# Design review: a minibinder for a Paludibaculum DinB family protein

The starting design was a 71-residue minibinder whose first two helices lay against a DinB family protein from Paludibaculum. All structures and binding outcomes described here were computed, and none was measured in an experiment.

Target sequence: MTAKNTEKQAIAVILTNRLAESGEKLAALAREYPEGKFETVPAAGTRTFGDVLRHVAFWNLYLAETVRGKKADGSANELPKSQYGTKTLAIRGLTESTSDAVAALRDLNGGLDAEKAAQAQGIVEHICEHYGQLAVYARLAGVVPPASRS

Starting design: NNYAYALDDELFVRGARKLVDRYAPYMSISFLRKLIRLLEEVLKNSKSPRTRKEARELIREIRKIIEEKEQ

Folding the sequences together gives this model.
């Protein structure tokens, strides 16, 4: 095993852990959010809380496909509400898609090239940006996210 | 796990910034004032100078937007 392969394995572990942690943190926030507000908007033109989860989950699956060398299709942009339309189903979509993306990264076993690393980092950023959005929704609804309690 | 709490406030402030930048024309004055109150809570609780600076800047911008809407 060369020094470059060991560095690729370290980067893959770091990105995989960040993906898992960010997904788990978002799911924990989602569990605290009121079911009755899941499908309403806080302001006109915004996504609902549920739509944001379906959107994040979609792109987690997109990453899993691209990391596995498949040709992913981004046109849907969100998981279908017909299949993920409740709080429980949207959160399941998030947690399962996160696990799938984590599994895809772990299965590379050090085969992470620069393009896949950039895509993985982009999805971690995507989760974190939407976590920030949903933290706003939560605070507007009077919910203190578990990680923000002091 | 104090680092996790500091990151949460930072992500909240940045999330609020993006929502305001994108959706401010559709936001009511009442909604914007509620955002200010939430950002003021960050100023009371956050120990991060960067997060506090970003929150103050966003409050200032939101107040300007409210003034424009009241005209």
């Amino acid at each position: 095993m060369t020094a470059k392969n060991t560095e690729k394995q370290a980067i893959a572990v770091i990105l995989t852990n960040r993906l898992a942690e960010s997904g788990e943190k978002l799911a924990a926030l989602a569990r605290e959010y009121p079911e009755g507000k899941f499908e309403t908007v806080p302001a006109a033109g915004t996504r609902t809380f549920g739509d944001v989860l379906r959107h994040v989950a979609f792109w987690n699956l997109y990453l899993a496909e691209t990391v596995r060398g498949k040709k992913a299709d981004g046109s849907a942009n969100e998981l279908p509400k017909s299949q993920y339309g409740t709080k429980t189903l949207a959160i399941r979509g998030l947690t399962e898609s996160t696990s799938d993306a984590v599994a895809a990264l772990r299965d590379l076993n050090g085969g992470l090239d620069a393009e896949k690393a950039a895509q993985a980092q982009g999805i971690v950023e995507h989760i974190c940006e939407h976590y920030g959005q949903l933290a706003v929704y939560a605070r507007l609804a009077g919910v203190v996210p578990p990680a923000s309690r002091s | 796990n104090n680092y996790a709490y500091a990151l949460d406030d930072e992500l909240f402030v940045r999330g609020a910034r993006k929502l305001v930048d994108r959706y401010a024309p559709y936001m009511s004055i009442s909604f914007l004032r509620k955002l200010i109150r939430l950002l003021e809570e960050v100023l009371k609780n956050s120990k991060s100078p960067r997060t506090r600076k970003e929150a103050r800047e966003l409050i200032r911008e939101i107040r300007k937007i409210i003034e424009e809407k009241e005209q």

Helix 1 supplied most of the interface. Binder D8 formed a salt bridge with target K25 and hydrogen bonds with target Y131 and S148, while binder F12 lay across target A135, V136 and R139. Further along, binder Y23 and Y26 covered the target loop from A44 to T46. On helix 2, binder F31, K34, L35 and L38 gathered around target L140.

## Trial 1: L11Y, Y26M, F31V, K34F

Binder L11 had rested on target Y131 and binder Y26 on target A44. Binder F31 and K34 had met target L140, with the phenylalanine also reaching target P42 and A43. The mutant was predicted to bind far less avidly than the starting design, which remained the baseline. It had no reliable placement, so contacts could not explain the loss.

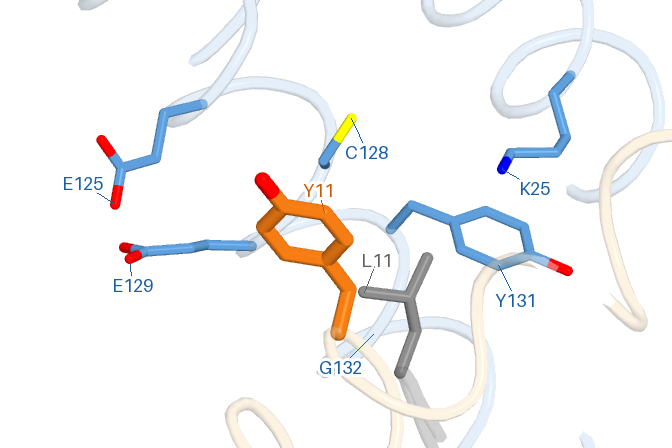
Binder L11Y near target C128, Y131 and G132, with the old side chain gray, the new one orange and target residues blue. Throughout, dashed lines are the polar contacts of just the one model drawn; the text counts only contacts that most of the models share.

## Trial 2: L7Y, Y23F, F31L

Binder L7 had made no lasting contact, Y23 had covered target G45 and T46, and F31 had spanned target P42, A43 and L140. These mutations seemed to enhance predicted affinity, and the variant became the baseline.

Binder Y7 grazed target K25 and C128, F23 kept the loop contacts, and L31 retained only target L140. Binder L19 also loosened from target Q133 and V136. With packing mostly reduced, the contacts gave no clear reason for the gain.

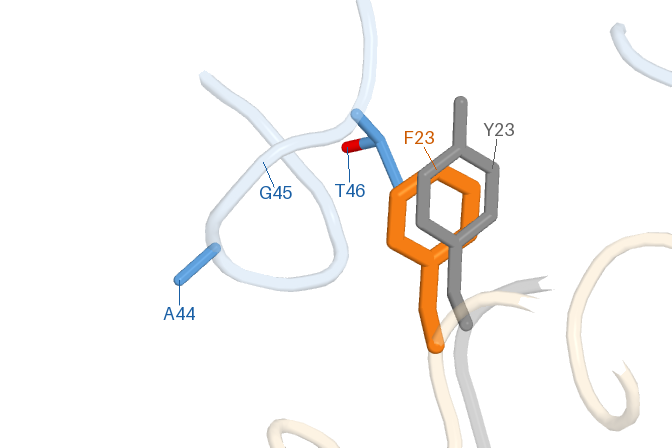
Binder Y23F beside target A44, G45 and T46.

## Trial 3: Y3F, A6L, F23Y, L31F

Binder Y3 and A6 had no regular partners. The other mutations reverted binder F23, on target G45 and T46, and binder L31, on target L140. Predicted affinity was roughly maintained, and the baseline stood.

Binder F31 regained target P42 and A43, and binder L19 settled against target Q133, V136 and Y137. That the reversions cost so little hinted that L7Y had mattered in trial 2, although it was not isolated.

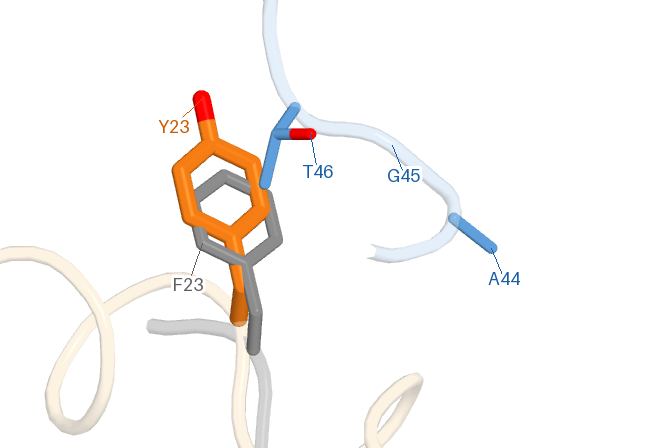
Binder F23Y alongside target A44, G45 and T46.

## Trial 4: Y5M, K18R, L19V, L35H

Binder Y5 had leaned on target S148, and binder K18 had paired with target E129. Binder L19 and L35 had both brushed target V136. All told, the variant was predicted to bind far more weakly and was dropped. No dependable complex emerged. A polar histidine beside target V136 and L140 may have been unfavorable, but the other mutations could also have contributed.

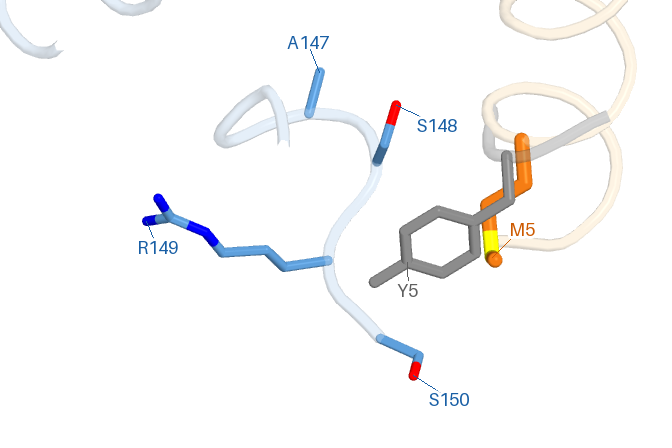
Binder Y5M near target A147, S148, R149 and S150.

## Trial 5: F23Y, S30E, L31I

Binder F23 had lain over target G45 and T46, binder L31 had met target L140, and binder S30 had no stable partner. The mutant was expected to bind much as the baseline did and was not adopted. The same contacts persisted, suggesting that the loop accepted either ring and that target L140 accepted either branched side chain.

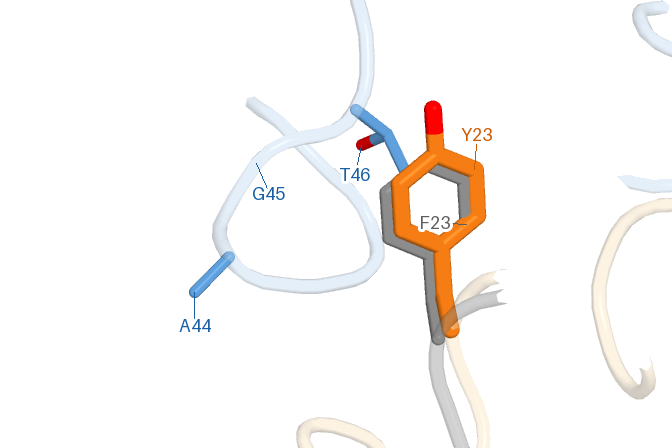
Binder F23Y with target A44, G45 and T46.

## Trial 6: D9E, L11M, A16R, F23M

Binder D9 had formed a salt bridge with target R139, and binder A16 had grazed target V136. Binder L11 had met target Y131, and F23 target G45 and T46. In the model, the mutations seemed to diminish affinity sharply, and the baseline was kept. The binder's placement was uncertain. One possibility was that a long, charged arginine fitted poorly where alanine had faced a valine.

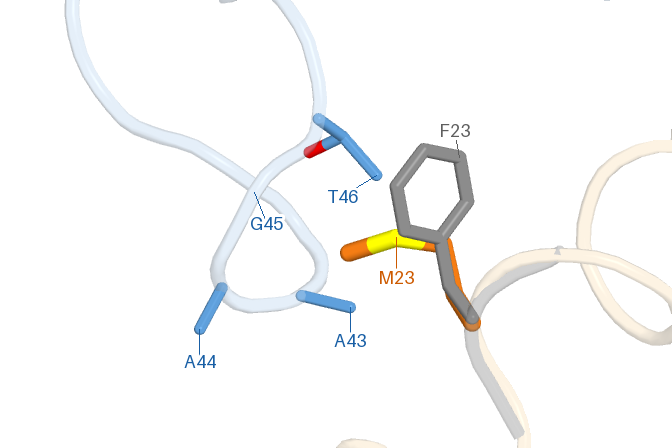
Binder F23M near target A44, G45 and T46, with the variant superimposed on the earlier design's pose.

## Trial 7: Y7W, F23E, L38F

Binder Y7 had skimmed target K25 and C128, F23 had covered target G45 and T46, and L38 had pressed on target R139 and L140. Computed affinity worsened greatly, so the baseline stayed.

Binder W7 moved onto target Y131, which lost its hydrogen bond to binder D8. Binder E23 kept only target T46, and F38 only target R139. The larger indole may have disturbed the aspartate's bonding, while glutamate probably covered the loop less well than a flat ring.

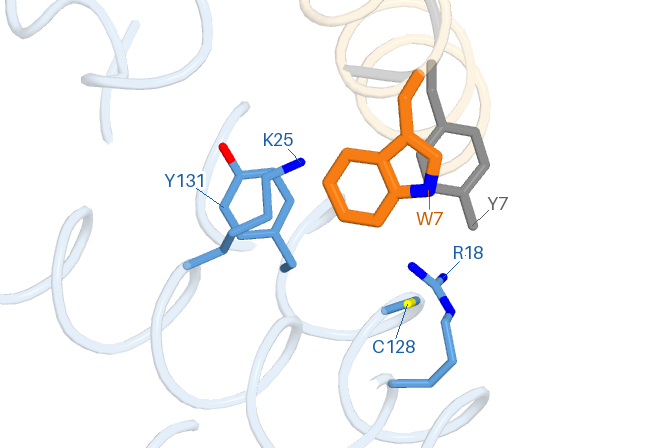
Binder Y7W among target R18, K25, C128 and Y131.

## Trial 8: Y5V, D8K, L19M, F23Y

Binder Y5 had touched target S148, and D8 had bonded to target K25, Y131 and S148. Binder L19 had brushed target T46 and V136, and F23 had lain on target G45 and T46. Overall, the variant was modelled as binding far more weakly and was set aside.

Binder V5 lost steady contact, M19 reached target P42, and Y23 held the loop. Binder K8 merely grazed target Y131 and R139. Reversing the charge between a target lysine and arginine was a plausible cause, though it was not tested alone.

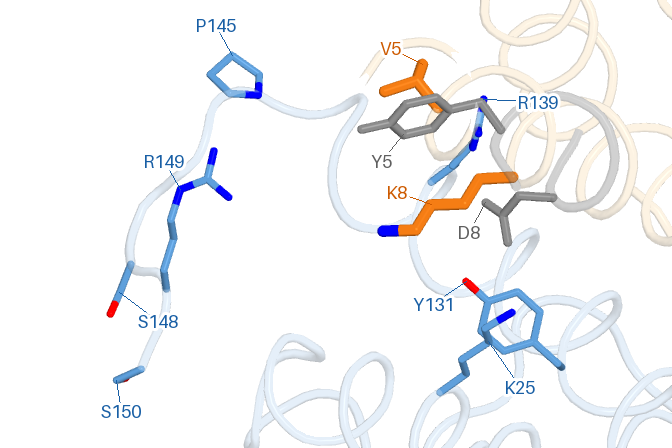
Binder D8K and Y5V near target K25, Y131, R139 and S148.

## Trial 9: Y5V, L11F, F12R

Binder Y5 had rested on target S148, L11 on target Y131, and F12 on target A135, V136 and R139. The mutant was predicted to bind much less avidly than the baseline and was discarded. It found no well-defined position. Arginine at binder position 12 would have brought a positive charge to a nonpolar patch beside target R139, probably a poor match.

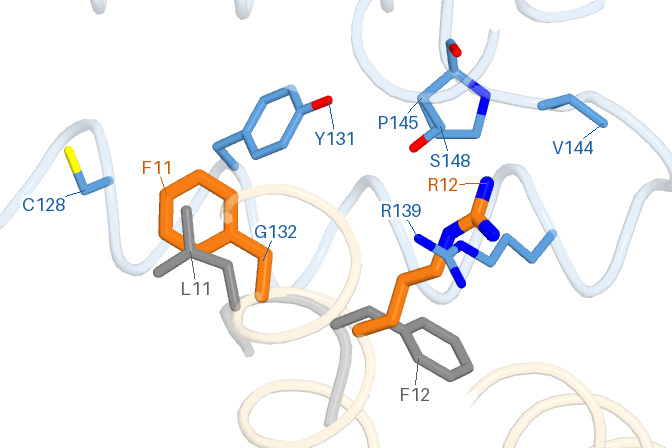
Binder L11F and F12R near target Y131, G132 and R139, with the variant overlaid on the earlier design's pose.

## Trial 10: F12V, L31M, K34R

Binder F12 had spanned target A135, V136 and R139. Binder L31 and K34 had flanked target L140, the lysine also hydrogen bonding to its backbone. The mutations appeared to diminish predicted affinity severely, and none was kept.

Binder V12 reached only target R139. Binder M31 still met target L140, but R34 lost the backbone bond, and binder D8 lost its hydrogen bonds to target Y131 and S148. Valine may have been too short to seat helix 1 as the ring had.

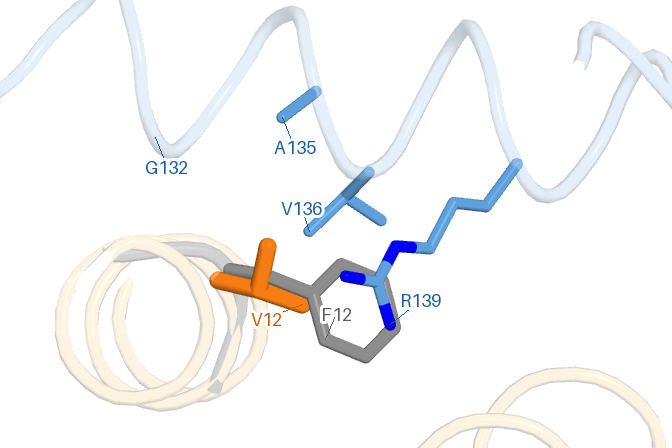
Binder F12V facing target G132, A135, V136 and R139.

## Trial 11: D8N, F12Y, F23L, L31I

Binder D8 had engaged target K25, Y131 and S148, and F12 the patch around target V136. Binder F23 had covered target G45 and T46, and L31 target L140. Predicted affinity worsened markedly, leaving the baseline unchanged.

Binder Y12 and L23 kept their partners, while I31 only brushed target P42. Binder N8 hydrogen bonded to target K25 and the backbone of target A147, but the salt bridge and original hydrogen bonds were gone. This was consistent with a need for the carboxylate, without proving it.

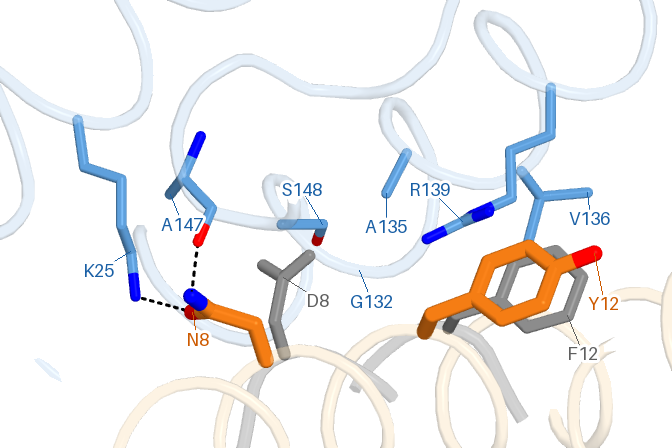
Binder D8N and F12Y with target K25, A135, V136, R139 and A147.

## Trial 12: D9L, F23Y, L38Y, E67A

Binder D9 had paired with target R139, F23 had lain on target G45 and T46, and L38 had met target R139 and L140. Binder E67, on helix 3, had no lasting contact. All told, the variant was predicted to bind more strongly, and it became the baseline.

Binder L9 only grazed target R139 and S148, and Y23 kept the loop. Binder Y38 lay against target R139 and hydrogen bonded to its backbone. That bond may have helped offset the lost salt bridge, which was evidently dispensable in this combination.

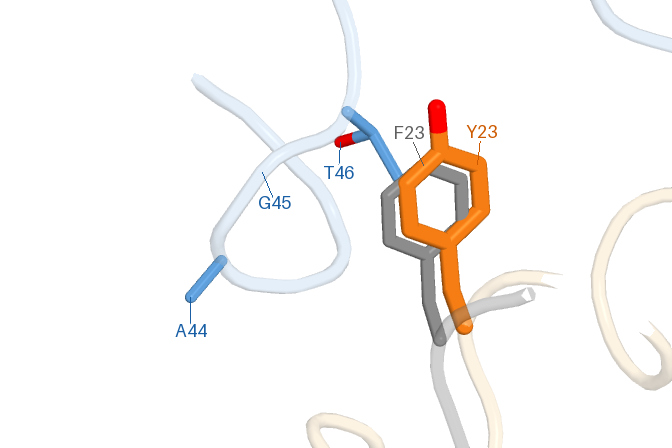
Binder F23Y next to target A44, G45 and T46.

## Trial 13: A4M, Y7I, G15E, Y23H

Binder A4 had lightly touched target A147, Y7 target R18 and C128, and G15 target G132, Q133 and V136. Binder Y23 had covered target G45 and T46. The mutant was expected to bind far less avidly than the baseline and was dropped. It could not be placed reliably. Glycine may have allowed a close approach of the helices that left no room for glutamate.

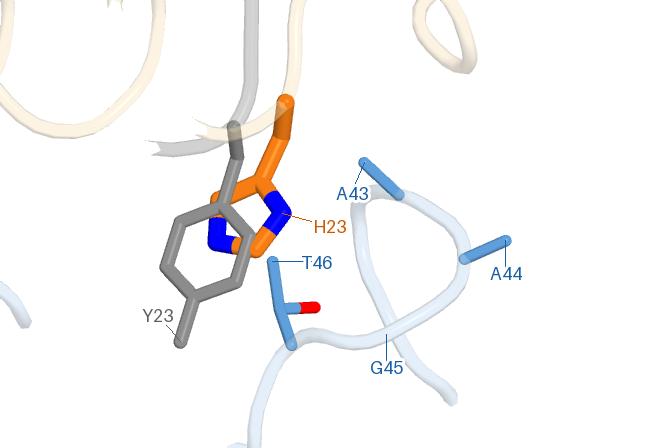
Binder Y23H beside target A43, A44, G45 and T46.

## Trial 14: L9I, L11R, L35I

Binder L9 had skimmed target R139 and S148, L11 had rested on target Y131, and L35 had brushed target V136 and L140. The mutations seemed to diminish computed affinity greatly, and the baseline held. With no trustworthy complex, the cause remained open. Arginine added charge to a nonpolar contact, and isoleucine generally favors helices less than leucine does.

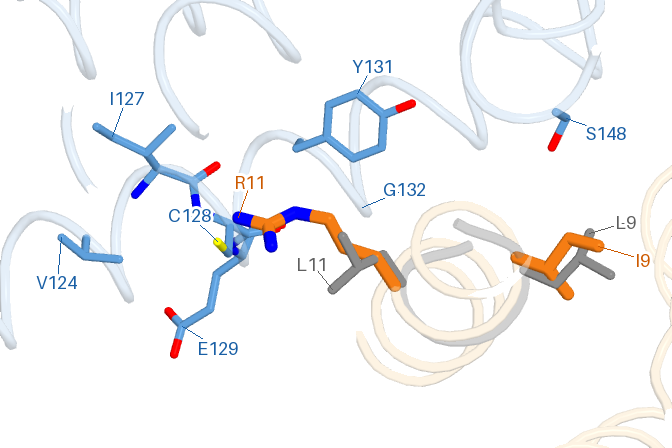
Binder L11R and L9I near target C128, Y131 and S148, with the variant placed on the earlier design's pose.

## Trial 15: A4E, Y5I, K18M, R50Q

Binder A4 had grazed target A147, Y5 had leaned on target S148, and K18 had formed a salt bridge with target E129. Binder R50 had no regular partner. Predicted affinity improved, and the mutations were carried forward as the baseline.

Binder E4 and I5 kept the same partners. Binder M18 lay against target Q133, and its neighbor L19 closed onto target Q133, V136 and Y137. Snugger packing along this target helix may have outweighed the ion pair, though no single mutation could be credited.

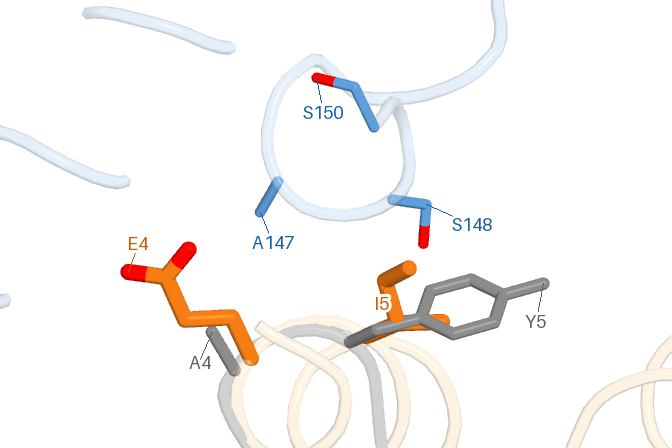
Binder Y5I and A4E near target A147, S148 and S150.

## Trial 16: D8Q, G15F, L31V, L35F

Binder D8 had bonded to target K25, Y131 and S148, and G15 had sat close to target G132, Q133 and V136. Binder L31 and, more loosely, L35 had met target L140. Taken together, the mutations gave far weaker predicted binding and were not retained. No convincing placement resulted. Loss of the carboxylate and crowding at the former glycine were both plausible causes.

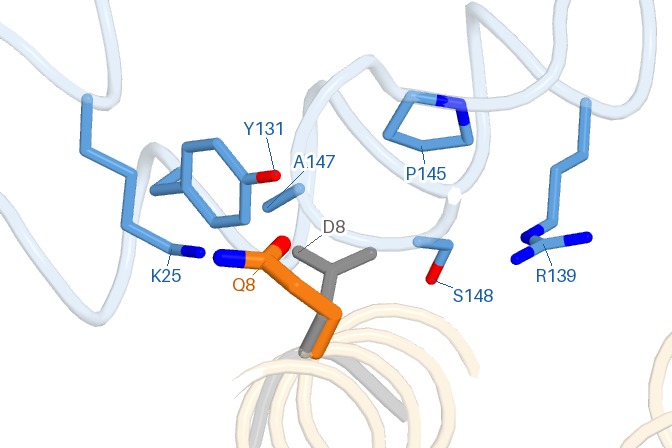
Binder D8Q among target K25, Y131, A147 and S148, with the variant superimposed on the earlier design's pose.

## Trial 17: I5T, F12V, M18S

Binder I5 had touched target S148, F12 target A135, V136 and R139, and M18 target Q133. The mutant was predicted to bind much less avidly, and the baseline was kept.

The binder shifted. Its T5 grazed target K25, V12 only skimmed target G132, A135 and V136, and S18 lost steady contact. Binder Y3 and E4 gained hydrogen bonds, but D8 lost those to target Y131 and S148. The same loss had accompanied F12V in trial 10, suggesting that the ring helped position the aspartate.

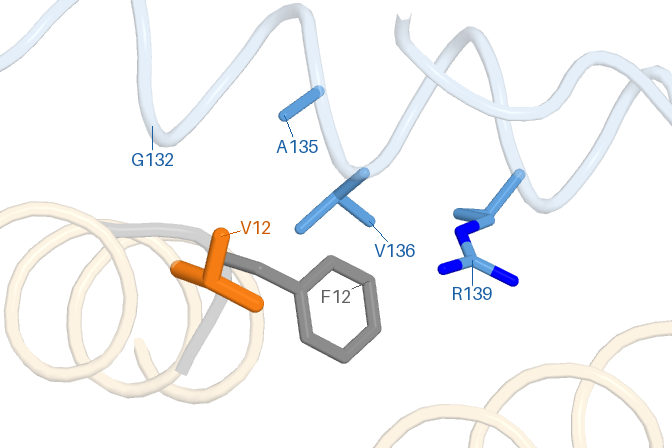
Binder F12V opposite target G132, A135, V136 and R139.

## The resulting design and what the target favored

The best design came from trial 15 and was predicted to bind far more strongly than the start, with a confidently modelled interface. It carried A4E, Y5I, L7Y, D9L, K18M, F31L, L38Y, R50Q and E67A.

Final design: NNYEIAYDLELFVRGARMLVDRYAPYMSISLLRKLIRYLEEVLKNSKSPQTRKEARELIREIRKIIAEKEQ

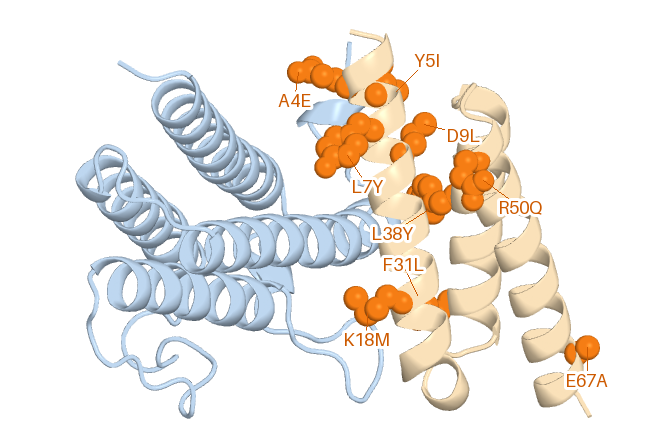
The whole final complex, with the target pale blue, the binder pale orange and side chains that differ from the start as orange spheres.

Because mutations came in groups, the preferences at each position were inferences. The predictions favored a helix 1 built around binder D8, bonded to target K25, Y131 and S148, and binder F12, spread over target A135, V136 and R139. Around these they favored leucine at binder position 11, glycine at 15, nonpolar M18 and L19 against target Q133, and tyrosine or phenylalanine at 23 over target G45 and T46. On helix 2, they accepted leucine, isoleucine or phenylalanine at 31 against target L140, and favored binder K34 and Y38 bonding to the backbone of target L140 and R139, respectively.

The predictions disfavored combinations that removed the negative charge at binder position 8, shrank or charged position 12, enlarged 15 or 16, or replaced binder L11 or L35.